# Side-chain replacements in an antibody Fv against DNA topoisomerase IV

The target was DNA topoisomerase IV from Hyphomicrobiales, possibly a single domain of it.

Target sequence: MTALVTESRFDNPDRAYNAIIDAHRDLDDAASAYFNAKLVLILANHIGDQTVLEQALQLAASDSE

Starting Fv, numbered sequentially along each chain: VH: QVQLVQSGAEVKKPGSSVKVSCKASGGTISRSIVSWVRQAPGQGLEWMGWIFQVLGIINYAQKFQGRVIITADESSNTAYMELNSLKSEDTAVYYCAKQEESTSLLGGVLQGLRLEIWGQGTMVTVSS VL: DIVLTQTPLSLPVSLGDQASISCRSSQSLSNILGKNDFHWYLQKPGQSPKLLIYKVSNRYSGVPDRFSGSGSGTDFTLKISRVEAEDLGVYFCSQVDYTPTITFGAGTKLELK

This is the structural model for those sequences.
């Protein structure tokens, strides 16, 4: 059974974070919402694992950790 | 194959509202972008807005912001476009249109927005 | 706002002629991660519009190979190598930006002489 990994998997997580921020720089709220929806679907498809996707969704929806 | 069937022609007075329906068969209304486009008699096409219900996203053309309300009801597999404060220049045929659904997660998203399937159109006449 | 200018607005032809329709964008069609999409639609008399060519040059399902699209930047062209009766109607170019929003050209009416 594959599990969602929450430990860091990037050698330089700040670079990954900044790439995502930079991609949003010129987007208004409507464009940003659509861009994020597309990005989520692209990444979910790359993961290709229903159990991991559901664990990620549950974590994203959680108010407590 | 997906088909879009729209509600019938309407005659309205200035200042009133109209709500046009667009029912899908052979596919779903909620899992792709549904767009609304109008065409005044003898004129070109004008995009009004779209809804992507499953993602909770709605976008309106600036010209119609504040007058148009686009909604969808998954249970009835129907999208709606409501246009308020009607004027004579709102006389047009109103179309719904959508991208054909893909069986893959990314199908429509990677292909970009395009209007592959069109309803038959709904004539709305605004006259005093 | 992006404006699409189609030329000509009316194109009289005889059956069997080659036809060429131009669409010019007021801005180069690009966005943050790629280019804006460019499509062609055909509306036959009394019918809803139909998608003809998507992403500049790709024929939609069922579209005969006598139709071809080309162009980049601001200048786009639709060609019909041999016009048939079912090709008559109004051709609209369109662009889709990153938001996305859709803009249409004013249309080119392909009609018999």
């Amino acid at each position: 059974m594959t599990a969602l990994v929450t430990e860091s998997r990037f050698d330089n997580p700040d670079r990954a974070y900044n790439a995502i921020i930079d991609a949003h720089r010129d987007l208004d709220d409507a464009a940003s919402a659509y861009f994020n929806a597309k990005l989520v679907l692209i990444l979910a498809n790359h993961i290709g694992d229903q159990t991991v996707l559901e664990q990620a969704l549950q974590l994203a929806a959680s108010d407590s950790e | 194959q997906v088909q879009l069937v729209q509600s019938g022609a309407e005659v309205k007075k200035p200042g009133s509202s109209v709500k046009v329906s667009c029912k899908a068969s052979g596919g779903t209304i909620s899992r792709s972008i549904v767009s609304w486009v109008r065409q005044a008699p003898g004129q070109g096409l004008e995009w009004m807005g779209w809804i992507f219900q499953v993602l909770g996203i709605i976008n309106y053309a600036q010209k119609f912001q504040g007058r148009v309300i686009i909604t969808a009801d998954e249970s009835s597999n129907t999208a709606y476009m409501e246009l308020n404060s009607l004027k004579s220049e709102d006389t047009a045929v109103y179309y719904c249109a959508k991208q054909e659904e893909s069986t893959s997660l990314l199908g429509g998203v990677l292909q970009g927005l395009r209007l592959e399937i069109w309803g038959q159109g709904t004539m709305v006449t605004v006259s005093s | 706002d992006i404006v699409l200018t189609q030329t000509p607005l009316s194109l009289p032809v005889s059956l069997g002629d080659q036809a060429s329709i131009s669409c010019r964008s007021s801005q180069s069609l690009s966005n943050i991660l790629g280019k804006n999409d460019f499509h062609w639609y055909l509306q036959k008399p009394g019918q809803s519009p139909k998608l003809l060519i998507y992403k500049v040059s790709n024929r939609y399902s069922g579209v005969p190979d006598r139709f071809s699209g080309s162009g980049s930047g601001t200048d786009f062209t639709l060609k019909i190598s041999r016009v048939e009766a079912e090709d008559l109607g109004v051709y609209f170019c369109s662009q889709v930006d990153y938001t996305p929003t859709i803009t249409f050209g004013a249309g080119t009416k392909l009609e018999l002489k």

All structures and binding outcomes described here were computed predictions, not measurements.

## Heavy-chain L106R and light-chain Y98H + T99V

For this variant, predicted affinity fell sharply relative to the starting design. Heavy-chain Leu106 had packed against target Leu41, Ile42 and Asn45, and light-chain Tyr98 against target Leu27, while Thr99 had made only glancing contacts. The variant had no reliable pose. A charged arginine may have suited the largely nonpolar patch poorly, but its effect was not isolated.

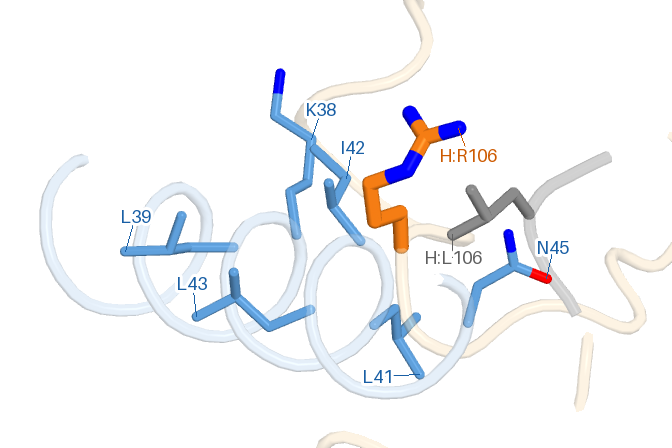
Heavy-chain L106R, laid onto the earlier pose near target Leu41, Ile42 and Asn45, with the old side chain gray, the new one orange and target residues blue. Each close-up shows one of several predicted models, with close polar atoms joined by dashes; the text counts only contacts that most of the models share.

## Light-chain Y98R + T99N + T101K

These replacements yielded a tighter predicted binder, which became the running best. Light-chain Arg98 kept the tyrosine's contact with target Leu27 and added hydrogen bonds to the backbone of target Ala23 and Arg25. Asn99 packed on target Ala31, which threonine had only grazed, and Lys101 brushed target Asp28, where threonine had made no lasting contact. Polar side chains plausibly suited this target loop, although the gain belonged to all three together.

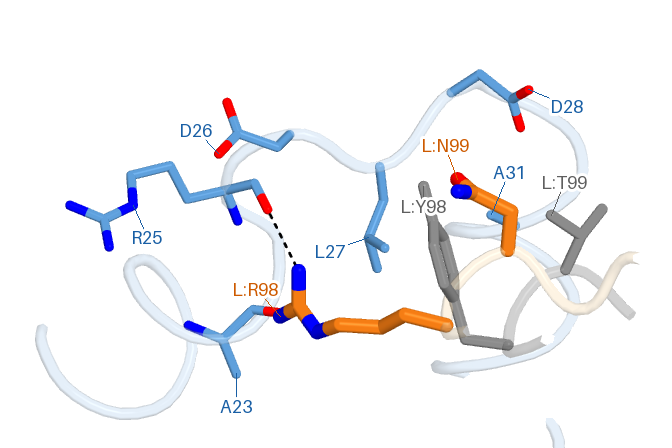
Light-chain Y98R and T99N with target Ala23, Arg25, Leu27, Asp28 and Ala31.

## Light-chain R98W

Applied to the running best, R98W was predicted to be detrimental to binding. Tryptophan lost both the backbone hydrogen bonds and the packing on target Leu27. Its rigid ring apparently could not substitute for arginine's long, flexible chain and multiple hydrogen-bond donors.

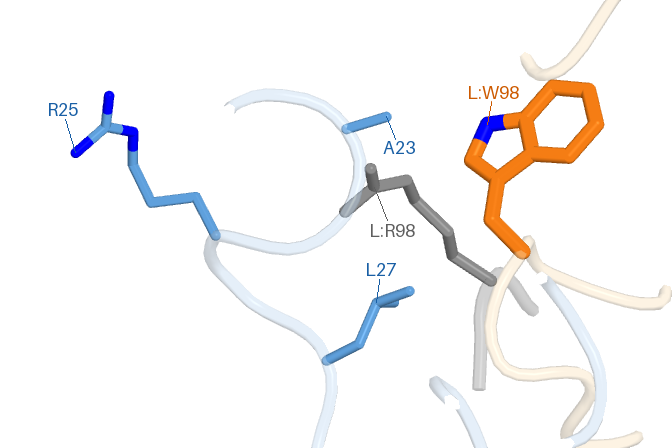
Light-chain R98W with target Ala23, Arg25 and Leu27.

## Heavy-chain F52D

For the F52D variant, predicted affinity fell. Phenylalanine had packed against target Tyr34, which aspartate scarcely reached, and heavy-chain Asn59 lost its contact with target Ala30. A short, charged side chain was probably a poor partner for the tyrosine ring.

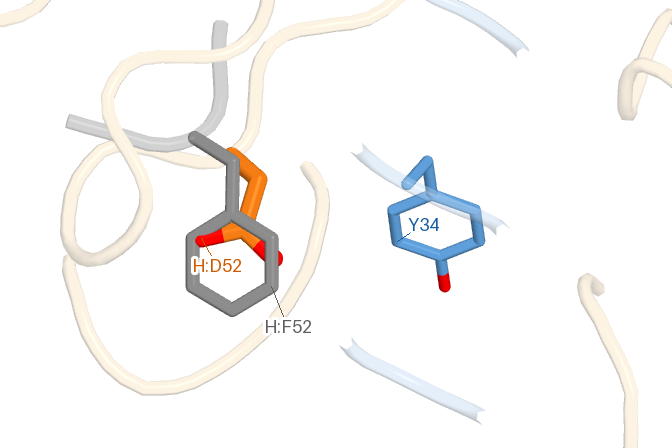
Heavy-chain F52D with target Tyr34.

## Heavy-chain L55D + L106F and light-chain R98Y

This combination yielded a much looser predicted binder, with no dependable pose. It placed a charge at heavy-chain position 55, which had grazed target Ala37, and enlarged the side chain facing target Leu41, Ile42 and Asn45. It also removed the hydrogen-bonding light-chain arginine. Any of these could have contributed.

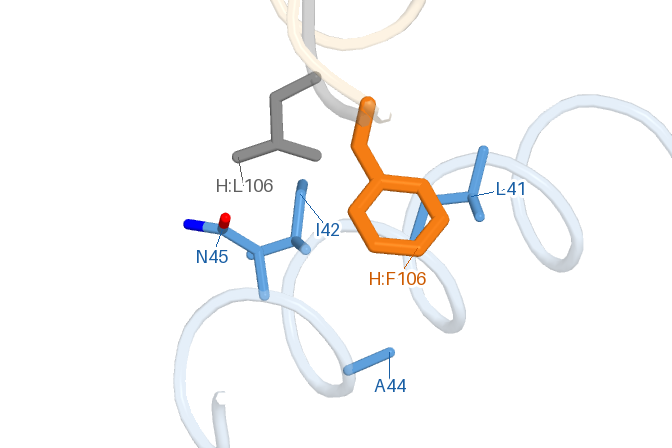
Heavy-chain L106F with target Leu41, Ile42, Ala44 and Asn45.

## Heavy-chain F52L + L105F + L106W

Together, these replacements were predicted to be about neutral for binding and were not kept. Heavy-chain Leu52 still packed on target Tyr34. Of the leucines' former contacts, Phe105 kept target Asn45 but lost Leu41 and Ala44, while Trp106 kept target Leu41 and Asn45 but lost Ile42. A new hydrogen bond from the heavy-chain Val109 backbone to target Tyr34 may have offset the reduced packing.

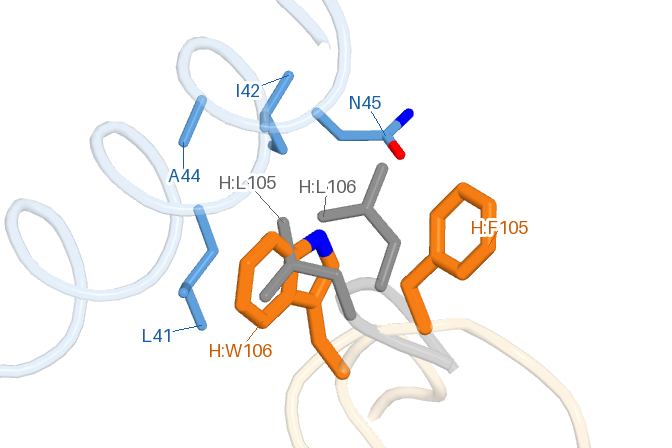
Heavy-chain L105F and L106W with target Leu41, Ile42, Ala44 and Asn45.

## Light-chain K101G

For the K101G variant, predicted affinity dropped steeply, and no pose could be assigned with confidence. Lysine had only brushed target Asp28, so the lost contact hardly explained the size of the effect. Glycine may have loosened the binder's CDR-L3 loop, besides removing a charge complementary to the aspartate.

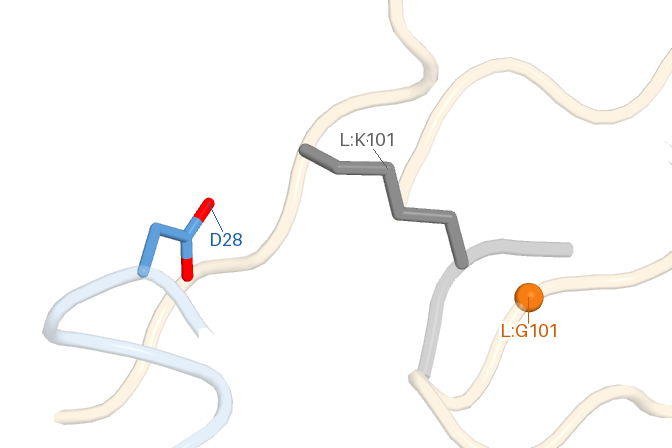
Light-chain K101G with target Asp28.

## Light-chain P100V

P100V yielded a tighter predicted binder and was carried forward. Valine packed on target Tyr34, as proline had. Neighboring light-chain Asn99 gained packing on target Asp28 and a hydrogen bond to its backbone. Heavy-chain Leu55 settled against target Ala37, although Leu105 lost target Ala44. Removing proline's backbone constraint may have let the binder's loop fit more closely.

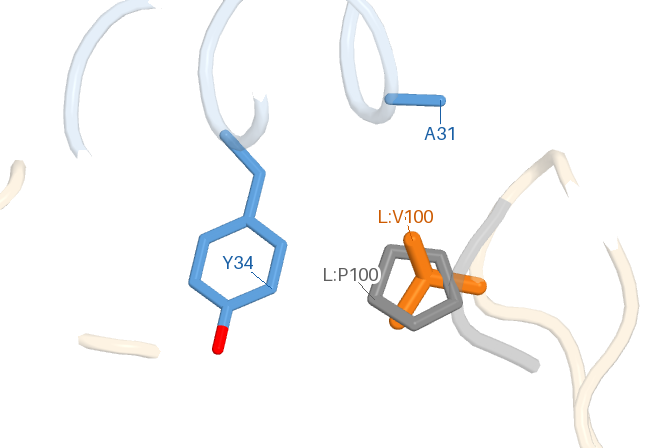
Light-chain P100V with target Ala31 and Tyr34.

## Heavy-chain S104N + G108A

This pair was predicted to be beneficial for binding and joined the running best. Neither position made a persistent target contact before or after, so contacts did not explain the gain. Alanine might have stiffened the binder's CDR-H3 loop, but the two replacements were not tested separately.

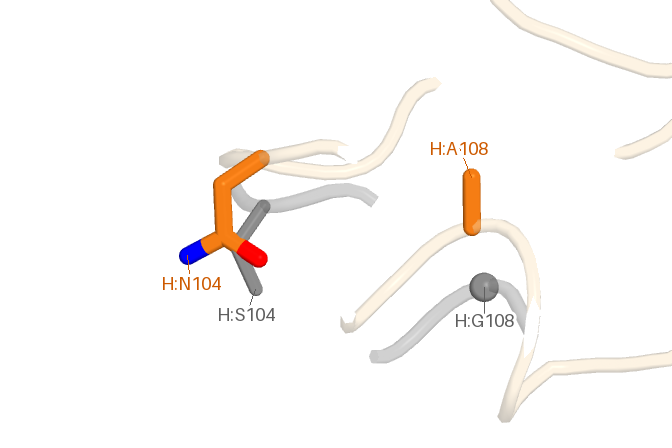
Heavy-chain S104N and G108A, with no target residue near enough to draw.

## Heavy-chain L105Y + L106Y

For this variant, predicted affinity declined. Heavy-chain Tyr105 lost the leucine's contact with target Leu41, and Tyr106 kept target Leu41 and Asn45 but lost Ile42. Heavy-chain Leu55 also slipped off target Tyr34. As in the earlier Phe105 and Trp106 variant, aromatic rings seemed to cover this helical surface less completely than leucines.

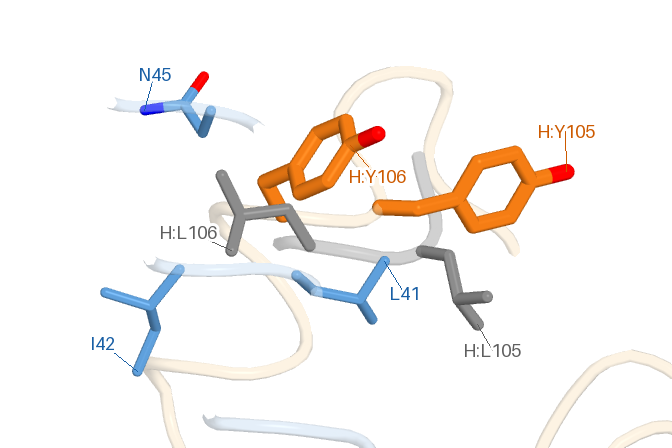
Heavy-chain L105Y and L106Y with target Leu41, Ile42 and Asn45.

## Heavy-chain F52L and light-chain N99T + K101P

These replacements yielded a far looser predicted binder. Light-chain Lys101 formed a salt bridge with target Asp28 in the running best, whereas proline made no stable contact. Thr99 packed on target Asp26, giving up asparagine's hydrogen bond and its contacts with target Asp28 and Ala31. Heavy-chain Leu52 only skimmed target Tyr34. Because F52L had appeared in a neutral variant, the loss around target Asp28 was the likelier cause, though this was not isolated.

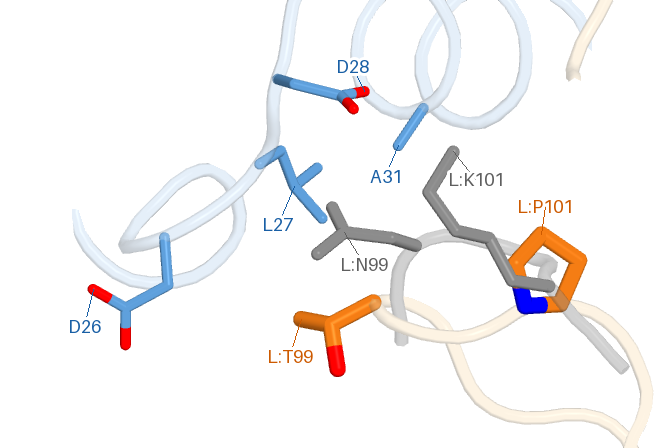
Light-chain N99T and K101P with target Asp26, Leu27, Asp28 and Ala31.

## Heavy-chain I33V

I33V was predicted to be detrimental to binding. Isoleucine in CDR-H1 had packed on target Tyr34, but valine, one methylene smaller, made only marginal contact. The position evidently needed reach as well as hydrophobicity.

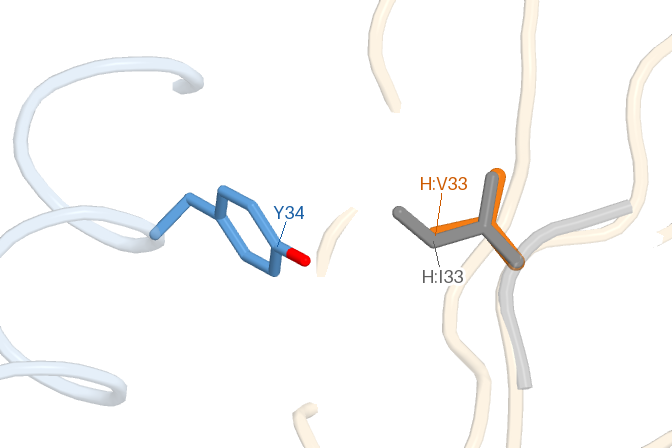
Heavy-chain I33V with target Tyr34.

## Heavy-chain V54A and light-chain N36D + R98K

For this variant, predicted affinity fell. Heavy-chain position 54 and light-chain position 36 had no sustained target contact in either form. Light-chain Lys98 still packed on target Leu27 but lost the hydrogen bonds to the backbone of target Ala23 and Arg25. This suggested that positive charge alone could not replace arginine's guanidinium group, although the other replacements may have acted indirectly.

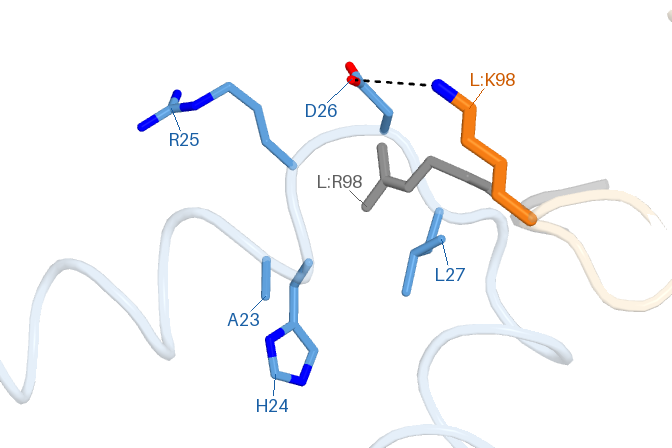
Light-chain R98K with the target segment from Ala23 to Leu27.

## Light-chain R98Y + N99T

Restoring these two starting residues yielded a looser predicted binder. Both positions lost their hydrogen bonds to the target backbone, and their packing dwindled to glancing contacts around target Leu27, Asp28 and Ala31. Heavy-chain Leu55 also left target Tyr34 and Ala37. A new hydrogen bond from the heavy-chain Val109 backbone to target Tyr34 apparently did not compensate.

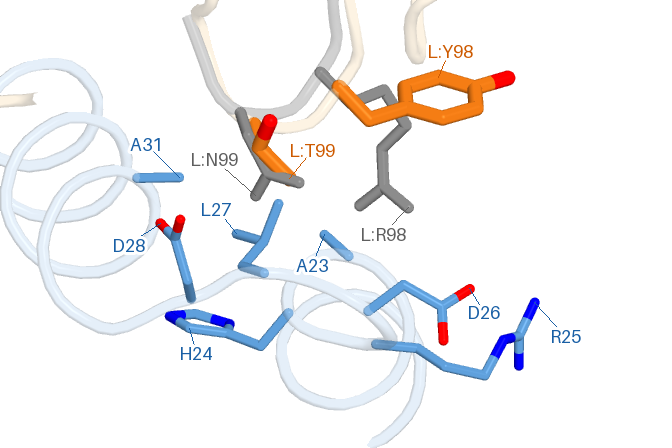
Light-chain R98Y and N99T with target residues Ala23 to Asp28 and Ala31.

## Heavy-chain L55I and light-chain L33F + N99G

This combination was predicted to be strongly detrimental to binding. Light-chain Gly99 lost asparagine's hold on target Asp28 and Ala31 and instead grazed target Tyr34 and Lys38, suggesting a shifted pose. Heavy-chain Ile55 kept target Tyr34 but lost Ala37, and heavy-chain Ile57 and Asn59 left target Ala30. Light-chain position 33 had no consistent contact before or after. Loss of the asparagine was a plausible cause, but was not tested alone.

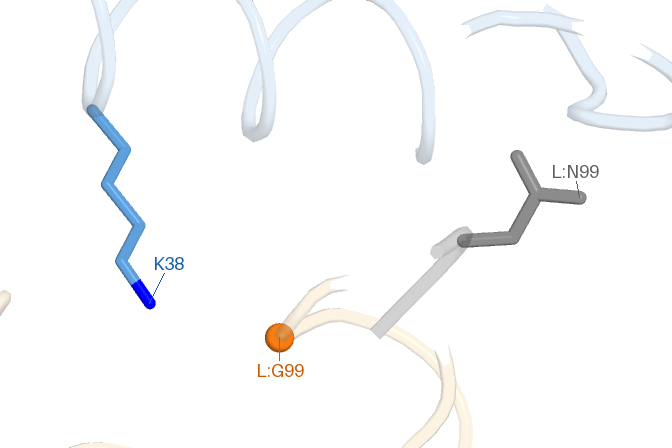
Light-chain N99G near target Lys38, with the old binder laid onto the new pose.

## Light-chain V100I

For the V100I variant, predicted affinity stayed about level, and valine was retained. Both β-branched side chains packed on target Tyr34, and the extra methylene brought no new contact.

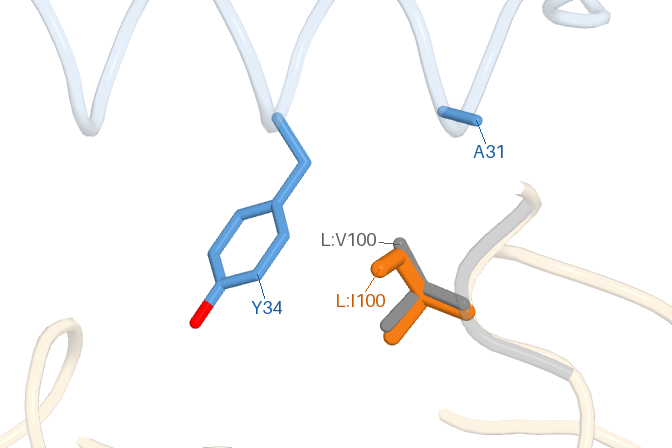
Light-chain V100I with target Ala31 and Tyr34.

## The resulting design and what the target favored

The best design carried heavy-chain S104N + G108A and light-chain Y98R + T99N + P100V + T101K. It was predicted to bind far better than the starting Fv, with a confidently modelled interface.

Final sequence: VH: QVQLVQSGAEVKKPGSSVKVSCKASGGTISRSIVSWVRQAPGQGLEWMGWIFQVLGIINYAQKFQGRVIITADESSNTAYMELNSLKSEDTAVYYCAKQEESTNLLGAVLQGLRLEIWGQGTMVTVSS VL: DIVLTQTPLSLPVSLGDQASISCRSSQSLSNILGKNDFHWYLQKPGQSPKLLIYKVSNRYSGVPDRFSGSGSGTDFTLKISRVEAEDLGVYFCSQVDRNVKITFGAGTKLELK

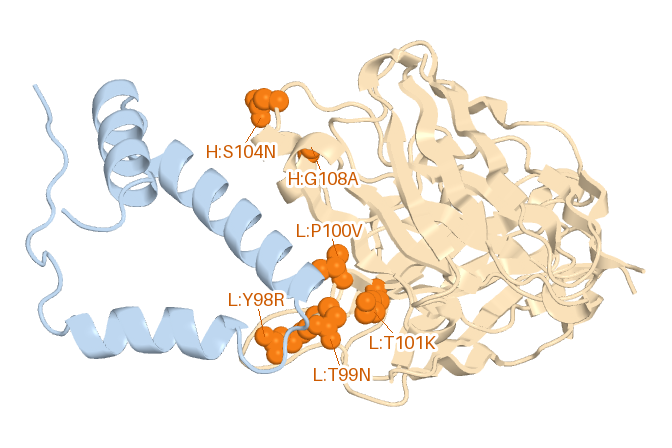
The final complex, with the target pale blue, the binder pale orange and side chains that differ from the start as orange spheres.

Around target Tyr34, the predictions favored a close hydrophobic enclosure, formed by heavy-chain Ile33, Trp50, Phe52, Leu55, Ile57 and Val109 and light-chain Val100. Shortening heavy-chain Ile33 or placing aspartate at heavy-chain position 52 was unfavorable. At light-chain position 100, valine was preferred to proline, and isoleucine did about as well.

Along target Leu41, Ile42 and Asn45, they favored aliphatic packing from heavy-chain Leu105, Leu106, Val109 and Leu110. Variants with aromatic rings at 105 or 106 were at best neutral, and the one with Arg106 fared badly. Heavy-chain Asn104 and Ala108 helped as a pair without steady target contact.

From target Ala23 to Asp28, the predictions favored specific polar partners on the light chain: Arg98 and Asn99 for hydrogen bonds to the target backbone, and Lys101 for a salt bridge to Asp28. They argued against aromatics or lysine at 98, threonine or glycine at 99, and glycine or proline at 101, although only R98W and K101G were tested alone.